Client: The target is the CS domain of the uncharacterized rice protein OsI_027940 (Oryza sativa subsp. indica).

Target sequence: SRHPEVKWAQRIDKVYITVQLADAKDAKVNLEPEGVFSFSATAGTDGNLYESKLELNDKVNVEESKISVGVRSIFCIVEKAEAKWWKKLV

Starting minibinder: GPPKYTVAELDAMLERAKAYLRERARKLKAAGMELEKAKADLMSIHDNFKNFVLRNADPGVDRNDINAILMEFAQTHSEAVKALEQ

Predicted complex (target, then binder):
């Protein structure tokens, strides 16, 4: 499988993750409270499989998090379980 | 020179920009605008806000805050485009 580029940013209470993948089909995004973000989708004219798995810095609130599959990217706003600055994404 | 904005001011502008973008999408759909033209209109709004933030943020505003603001607006733009497509 292929690994798409991932960008991120944060606030004290949230992490913003963008998976750089255009025209994703059959996208499956999973977020676990222990801070595991996983993604799979097919994309491109050849229908290649793209995957990513990130063990995030800390625990998250899955129920308050939001996932959106866009035309150019997949967006995830992850609610942190504790409002604190992370020194790194993973 | 031109005014420079704090993170609190940019956050307030972000919320107003999100509301404007959502309302614009609703109006374009209700007016029956051709889909590709409506998507271009919403993309222009997205790009204009992004450029505004990048040009007018106070130099002291943390890059993480700038990036968070832009990513949040990008997600709102993506949702508005999907609403047009329904």
């Amino acid at each position: 499988s292929r690994h798409p580029e991932v960008k991120w940013a944060q606030r004290i209470d949230k992490v913003y993750i963008t998976v750089q993948l255009a025209d994703a089909k059959d996208a499956k995004v999973n977020l676990e409270p222990e801070g595991v973000f996983s993604f799979s989708a097919t994309a491109g004219t050849d229908g290649n499989l793209y995957e990513s798995k990130l063990e995030l810095n800390d625990k998250v609130n899955v129920e308050e998090s939001k996932i959106s599959v866009g035309v150019r990217s997949i967006f995830c706003i992850v609610e942190k379980a504790e409002a604190k600055w992370w020194k790194k994404l993973v | 020179g031109p005014p420079k904005y704090t993170v609190a001011e940019l956050d307030a502008m972000l919320e107003r920009a999100k509301a404007y973008l959502r309302e614009r999408a609703r109006k374009l759909k209700a007016a029956g605008m051709e889909l590709e033209k409506a998507k271009a209109d919403l993309m222009s709004i997205h790009d204009n806000f992004k450029n505004f933030v990048l040009r007018n943020a106070d130099p002291g505003v943390d890059r993480n805050d700038i990036n968070a603001i832009l990513m949040e607006f990008a997600q709102t733009h993506s949702e508005a485009v999907k609403a047009l497509e329904q």

Consultant: All structures and outcomes here are computed predictions, and none is a measurement.

Client: The first trial puts N67F and E72I into the binder. What happens?

Consultant: It is predicted to bind more weakly than the start, which remains the current lead. Both positions lie in helix 3, where N67 only grazes target A9 but E72 rests against target Y16 and hydrogen-bonds to it. Isoleucine cannot make that bond, a plausible cost, though the variant has no reliable placement and neither replacement is tested alone.

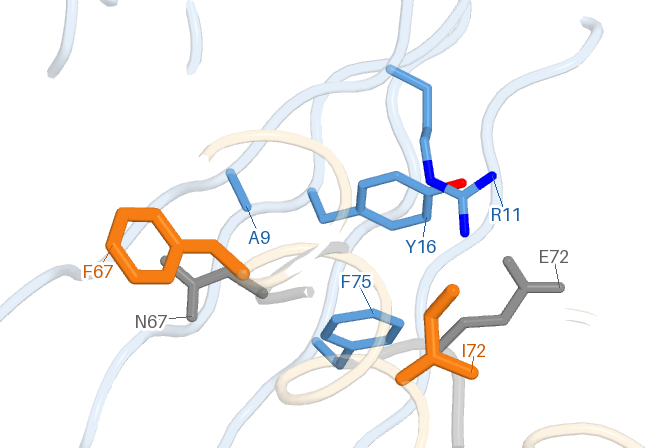
Binder E72I and N67F near target A9, R11, Y16 and F75, with old side chains gray, new ones orange and target residues blue. In every panel, a dashed line is a polar contact in that particular model; only those that persist from model to model count as bonds in the text.

Client: What about K27I?

Consultant: This design is predicted to bind more tightly and becomes the current lead. Position 27, in helix 1, has no consistent contact with the target as lysine or isoleucine, and binder K82 loses its hydrogen bond to the backbone of target V69. The contacts don't explain the gain.

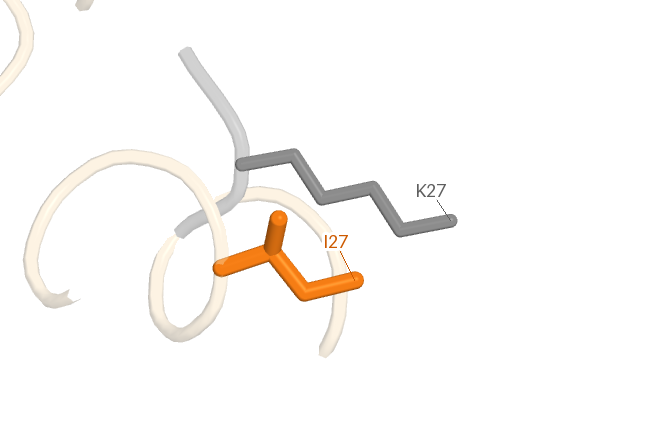
Binder K27I, with no target residue close enough to be drawn.

Client: How do M43Y and S78L fare?

Consultant: Together they are predicted to bind much more weakly, so neither is kept. M43 in helix 2 just brushes target R72, while S78 in helix 3 hydrogen-bonds to target S68 and touches target F75. Leucine lacks the hydroxyl for that bond, but the new complex is too uncertain to assign blame.

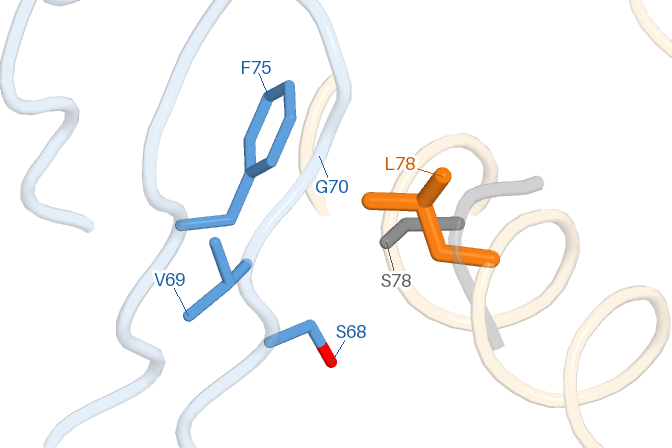
Binder S78L beside target S68, V69, G70 and F75.

Client: And A68H with M71W?

Consultant: The pair is predicted to bind far more weakly than the current lead. Binder A68 sits against target R11 and Y16, and binder M71 lies across target W8, Y16, I17 and T18. Rigid rings may not fit where a methyl group and a flexible chain do, although there is no trustworthy pose to confirm it.

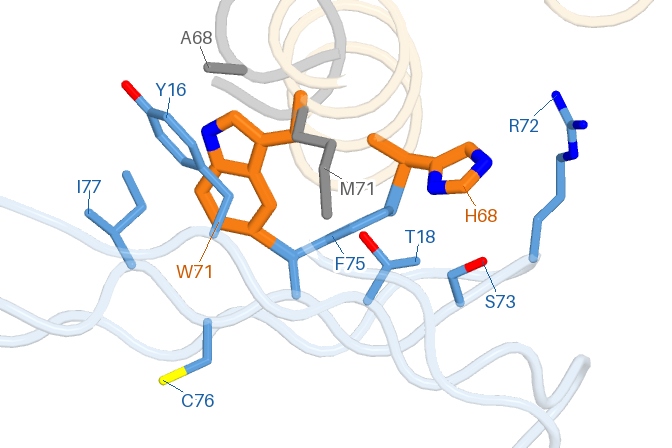
Binder M71W and A68H, with target residues including Y16, T18, F75 and I77.

Client: What comes of I69W, M71R and E72Y?

Consultant: Predicted binding is much weaker, and the current lead stands. Binder I69 hardly reaches target R11, but M71 and E72 both engage target Y16. Arginine brings charge to a largely nonpolar contact, and tyrosine removes the carboxylate that bonds to that ring's hydroxyl. Either could hurt, but the new contacts are unresolved.

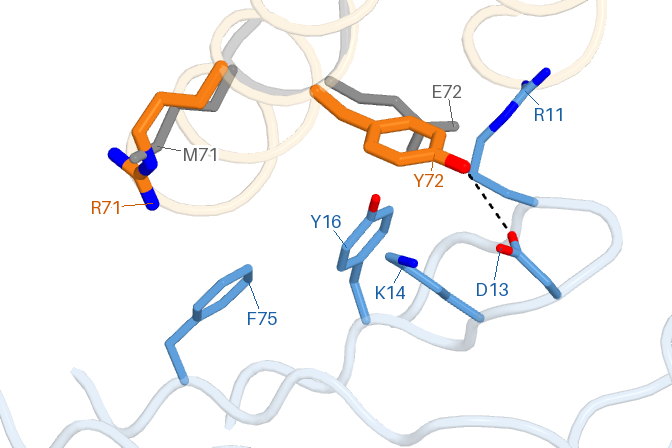
Binder E72Y and M71R near target R11, D13, K14, Y16 and F75, with the old binder laid onto the new pose.

Client: What does A74V do alone?

Consultant: With valine, the binder is predicted to bind more weakly, so alanine stays. Either side chain touches target F75, but the neighbors change: binder Q75 and S78 lose that ring, and binder M71 loses target W8. Salt bridges appear from binder E72 to target K14 and from binder E79 to target K66. I infer that the branched side chain disturbs the fit of helix 3 more than those bridges can repay.

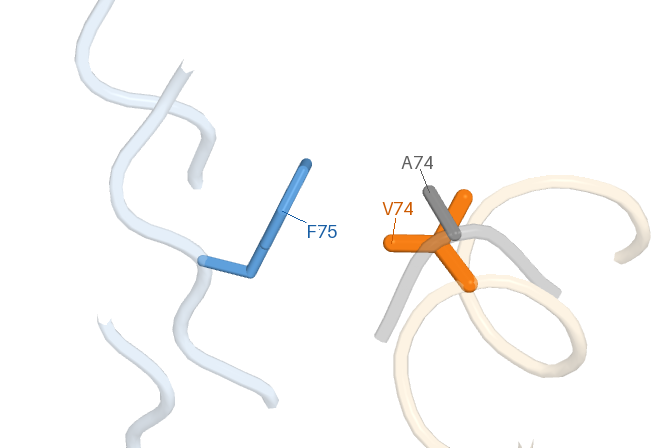
Binder A74V beside target F75.

Client: How about I69W, A74Y and S78F?

Consultant: That combination is predicted to bind far more weakly and is dropped. Binder I69 is peripheral, while the small A74 and S78 both meet target F75. Enlarging both to aromatic rings may crowd it, though the binder's new position is too doubtful to show this.

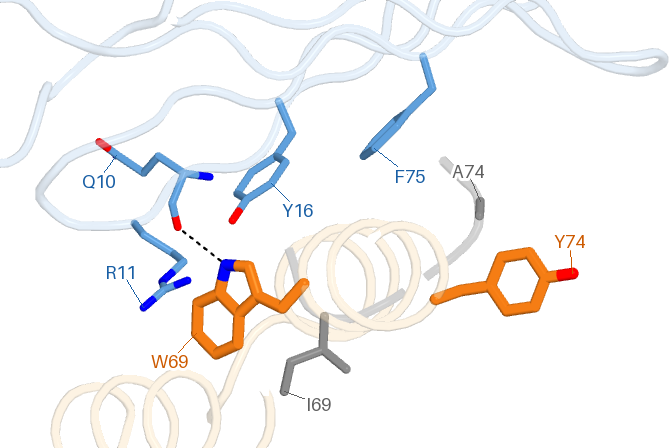
Binder I69W and A74Y with target Q10, R11, Y16 and F75.

Client: And D65E, M71F and E79S?

Consultant: These are also predicted to bind much more weakly, and none carries forward. In the current lead, D65 forms a salt bridge with target R11, M71 lies against the target's strands, and E79 skims target S68. A longer acid could misalign the bridge, or phenylalanine could fit less well than methionine. Without a dependable structure, both are guesses.

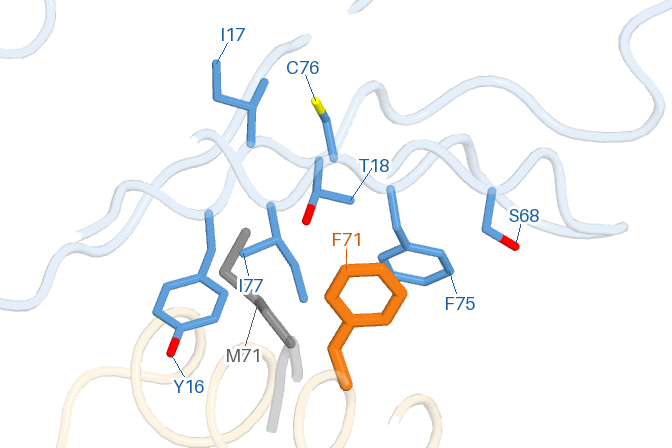
Binder M71F, with target residues including Y16, I17, T18 and F75.

Client: What follows from A74I, Q75I and S78F?

Consultant: The result is predicted to bind more tightly, and all three enter the current lead. Binder I74 still meets target F75. Binder Q75 gives up a hydrogen bond to the backbone of target K66, with isoleucine settling against target K66, F75 and I77. Binder F78 trades the bond to target S68 for contact across target S68, G70 and F75.

Elsewhere, binder N64 reaches target A9, binder E72 pairs with target K14, and binder M71 exchanges target W8 for target F75. More nonpolar coverage around target F75 and I77 may be the benefit, but no single replacement can take the credit.

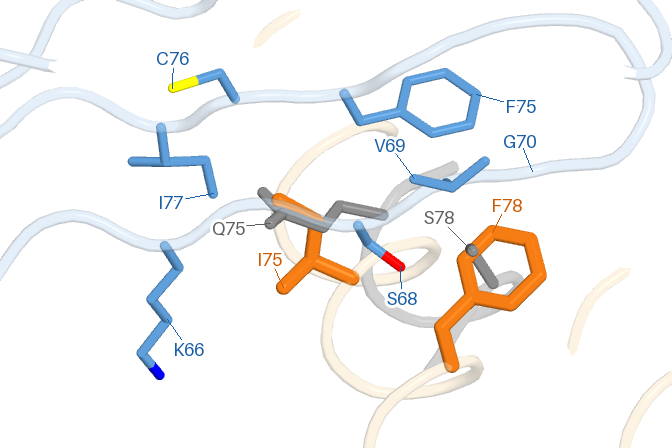
Binder Q75I and S78F, with target residues including K66, S68, G70, F75 and I77.

Client: What about K4L, D11E and R63P?

Consultant: This variant is predicted to bind far more weakly, leaving the current lead unchanged. Binder K4, in a loop, and R63, in helix 3, make no regular target contact, whereas D11 in helix 1 forms a salt bridge with target R11. Glutamate might strain that pairing, and proline might distort helix 3. No credible pose emerges to distinguish them.

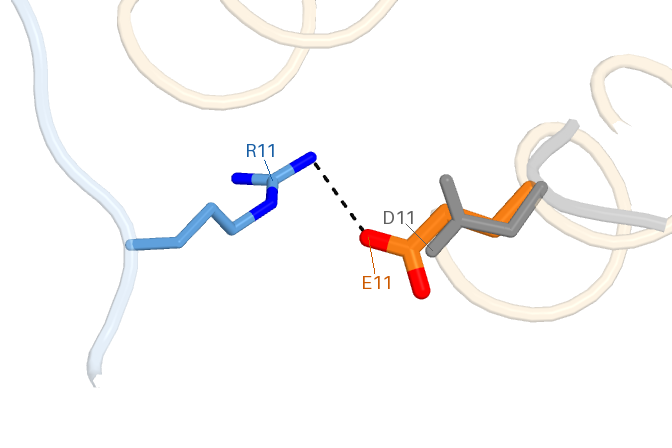
Binder D11E beside target R11.

Client: And I75F with F78S?

Consultant: This pair is predicted to bind much more tightly and gives us a new current lead. Binder F75 keeps isoleucine's contacts with target K66, F75 and I77 and adds target I67 and S68. The restored binder S78 hydrogen-bonds to target S68, as does binder E79. Binder M71 leaves target F75 for contacts with target W8 and T18, while the recently gained contacts of binder N64 and E72 disappear.

A broad ring seems to suit this stretch of sheet, with a small polar neighbor serving the target's serine, though their contributions aren't separated.

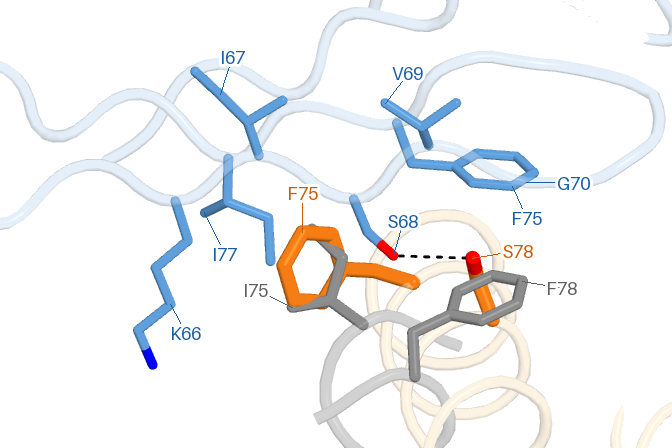
Binder I75F and F78S, with target residues including K66, I67, S68, F75 and I77.

Client: How does A68M do?

Consultant: It is predicted to bind far more weakly, so A68 is retained. That alanine tucks against target R11 and Y16, and with methionine the binder can't be placed with any certainty. As a lone replacement, this is good evidence that room there is limited.

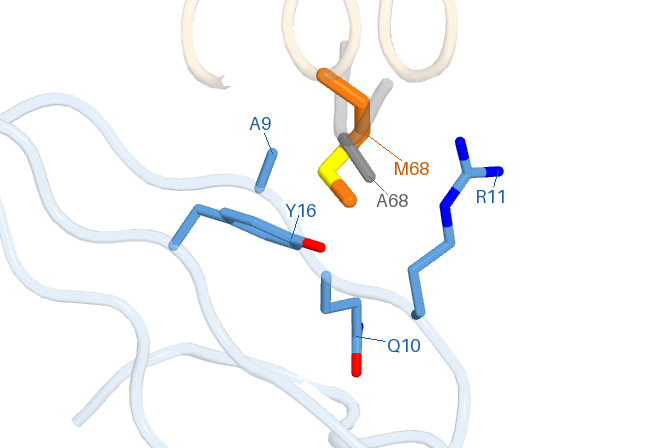
Binder A68M near target A9, Q10, R11 and Y16.

Client: What about I74A?

Consultant: With alanine back, the design is predicted to bind more tightly and takes over as the current lead. Both residues touch target F75, so the contacts alone don't explain it. Alanine also beats valine here, which suggests that a small side chain lets the helix sit better against the ring.

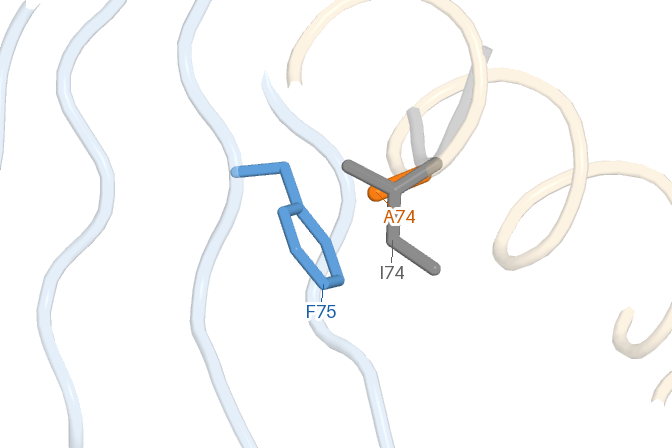
Binder I74A beside target F75.

Client: And S78L with K82E?

Consultant: Predicted binding is much weaker, and both are discarded. Binder L78 spreads over target S68, V69, G70 and F75 but loses serine's hydrogen bond. Binder K82, which in the current lead again bonds to the backbone of target V69, becomes a glutamate bonded to target S68, and binder E79 loses its hold on that serine. The wider nonpolar contact apparently can't make up for the rearranged polar network.

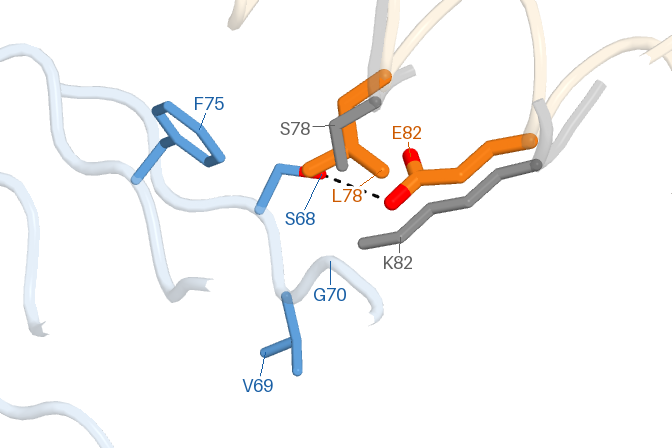
Binder S78L and K82E near target S68, V69, G70 and F75.

Client: What happens with A68Y and F75Q?

Consultant: The binder is predicted to bind far more weakly, so the current lead holds. Tyrosine adds bulk beside target R11 and Y16, and glutamine removes the ring covering target K66, I67, S68, F75 and I77. Both could contribute, but how this variant would dock is unclear.

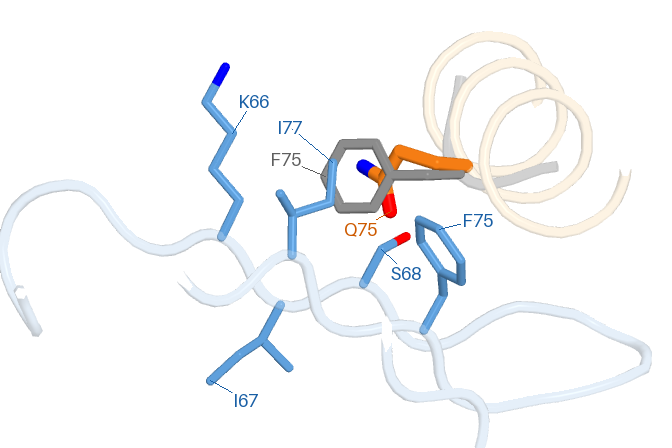
Binder F75Q with target K66, I67, S68, F75 and I77.

Client: And M71F with F75D?

Consultant: It is predicted to bind much more weakly and isn't adopted. Phenylalanine replaces a flexible chain lying against target K7, W8 and Y16, while aspartate offers a short, charged group to target F75 and I77. Burying that charge would probably be costly, though no convincing complex is available to check.

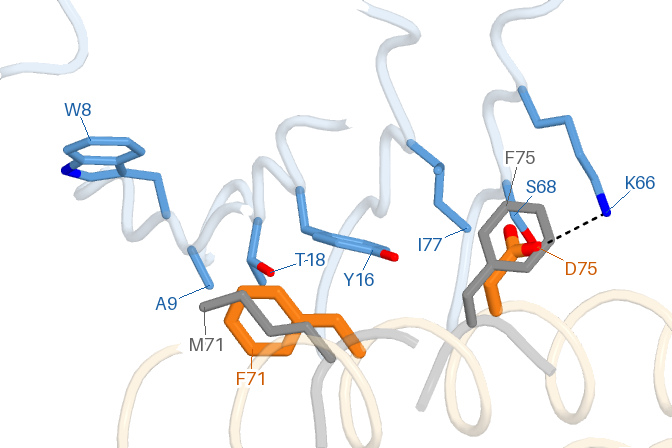
Binder M71F and F75D near target W8, A9, Y16, T18, K66, S68 and I77.

Client: Which design is best overall?

Consultant: The one from trial 13, which differs from the start only by K27I and Q75F. It is predicted to bind much more tightly than the start, with a confidently modelled interface.

Its sequence: GPPKYTVAELDAMLERAKAYLRERARILKAAGMELEKAKADLMSIHDNFKNFVLRNADPGVDRNDINAILMEFAFTHSEAVKALEQ

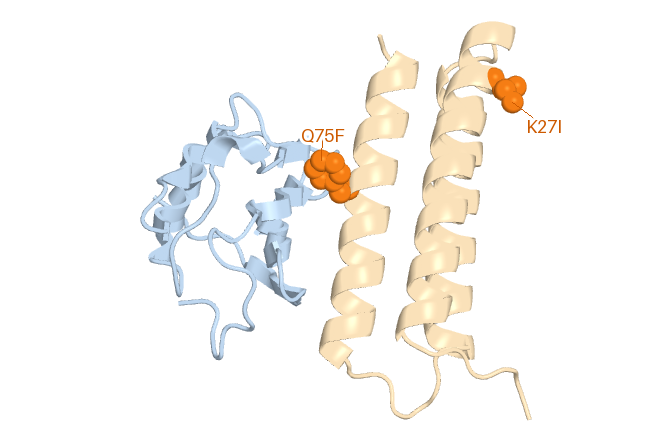
The whole final complex, with the target pale blue, the binder pale orange and the side chains changed by K27I and Q75F as orange spheres.

Client: So what does this target want from a binder?

Consultant: The predictions favor a helix laid across its strands, with phenylalanine at binder position 75 covering the patch around target F75 and I77, and flexible methionine at 71 against target W8 and Y16. Alanine suits binder positions 68 and 74, where space appears tight. Isoleucine at 27 is also favored, for no evident interface reason.

Polar binder residues surround this core. D11 and E72 form salt bridges with target R11, E72 hydrogen-bonds to target Y16, and S78 and E79 to target S68. Binder N64 and K82 bond to the backbone of target Q10 and V69, respectively.

The predictions argue against enlarging binder A68 or A74. Less firmly, because those trials combine replacements, they also discourage rings or arginine at 71, aspartate at 75, leucine at 78, and giving up the acid at 72.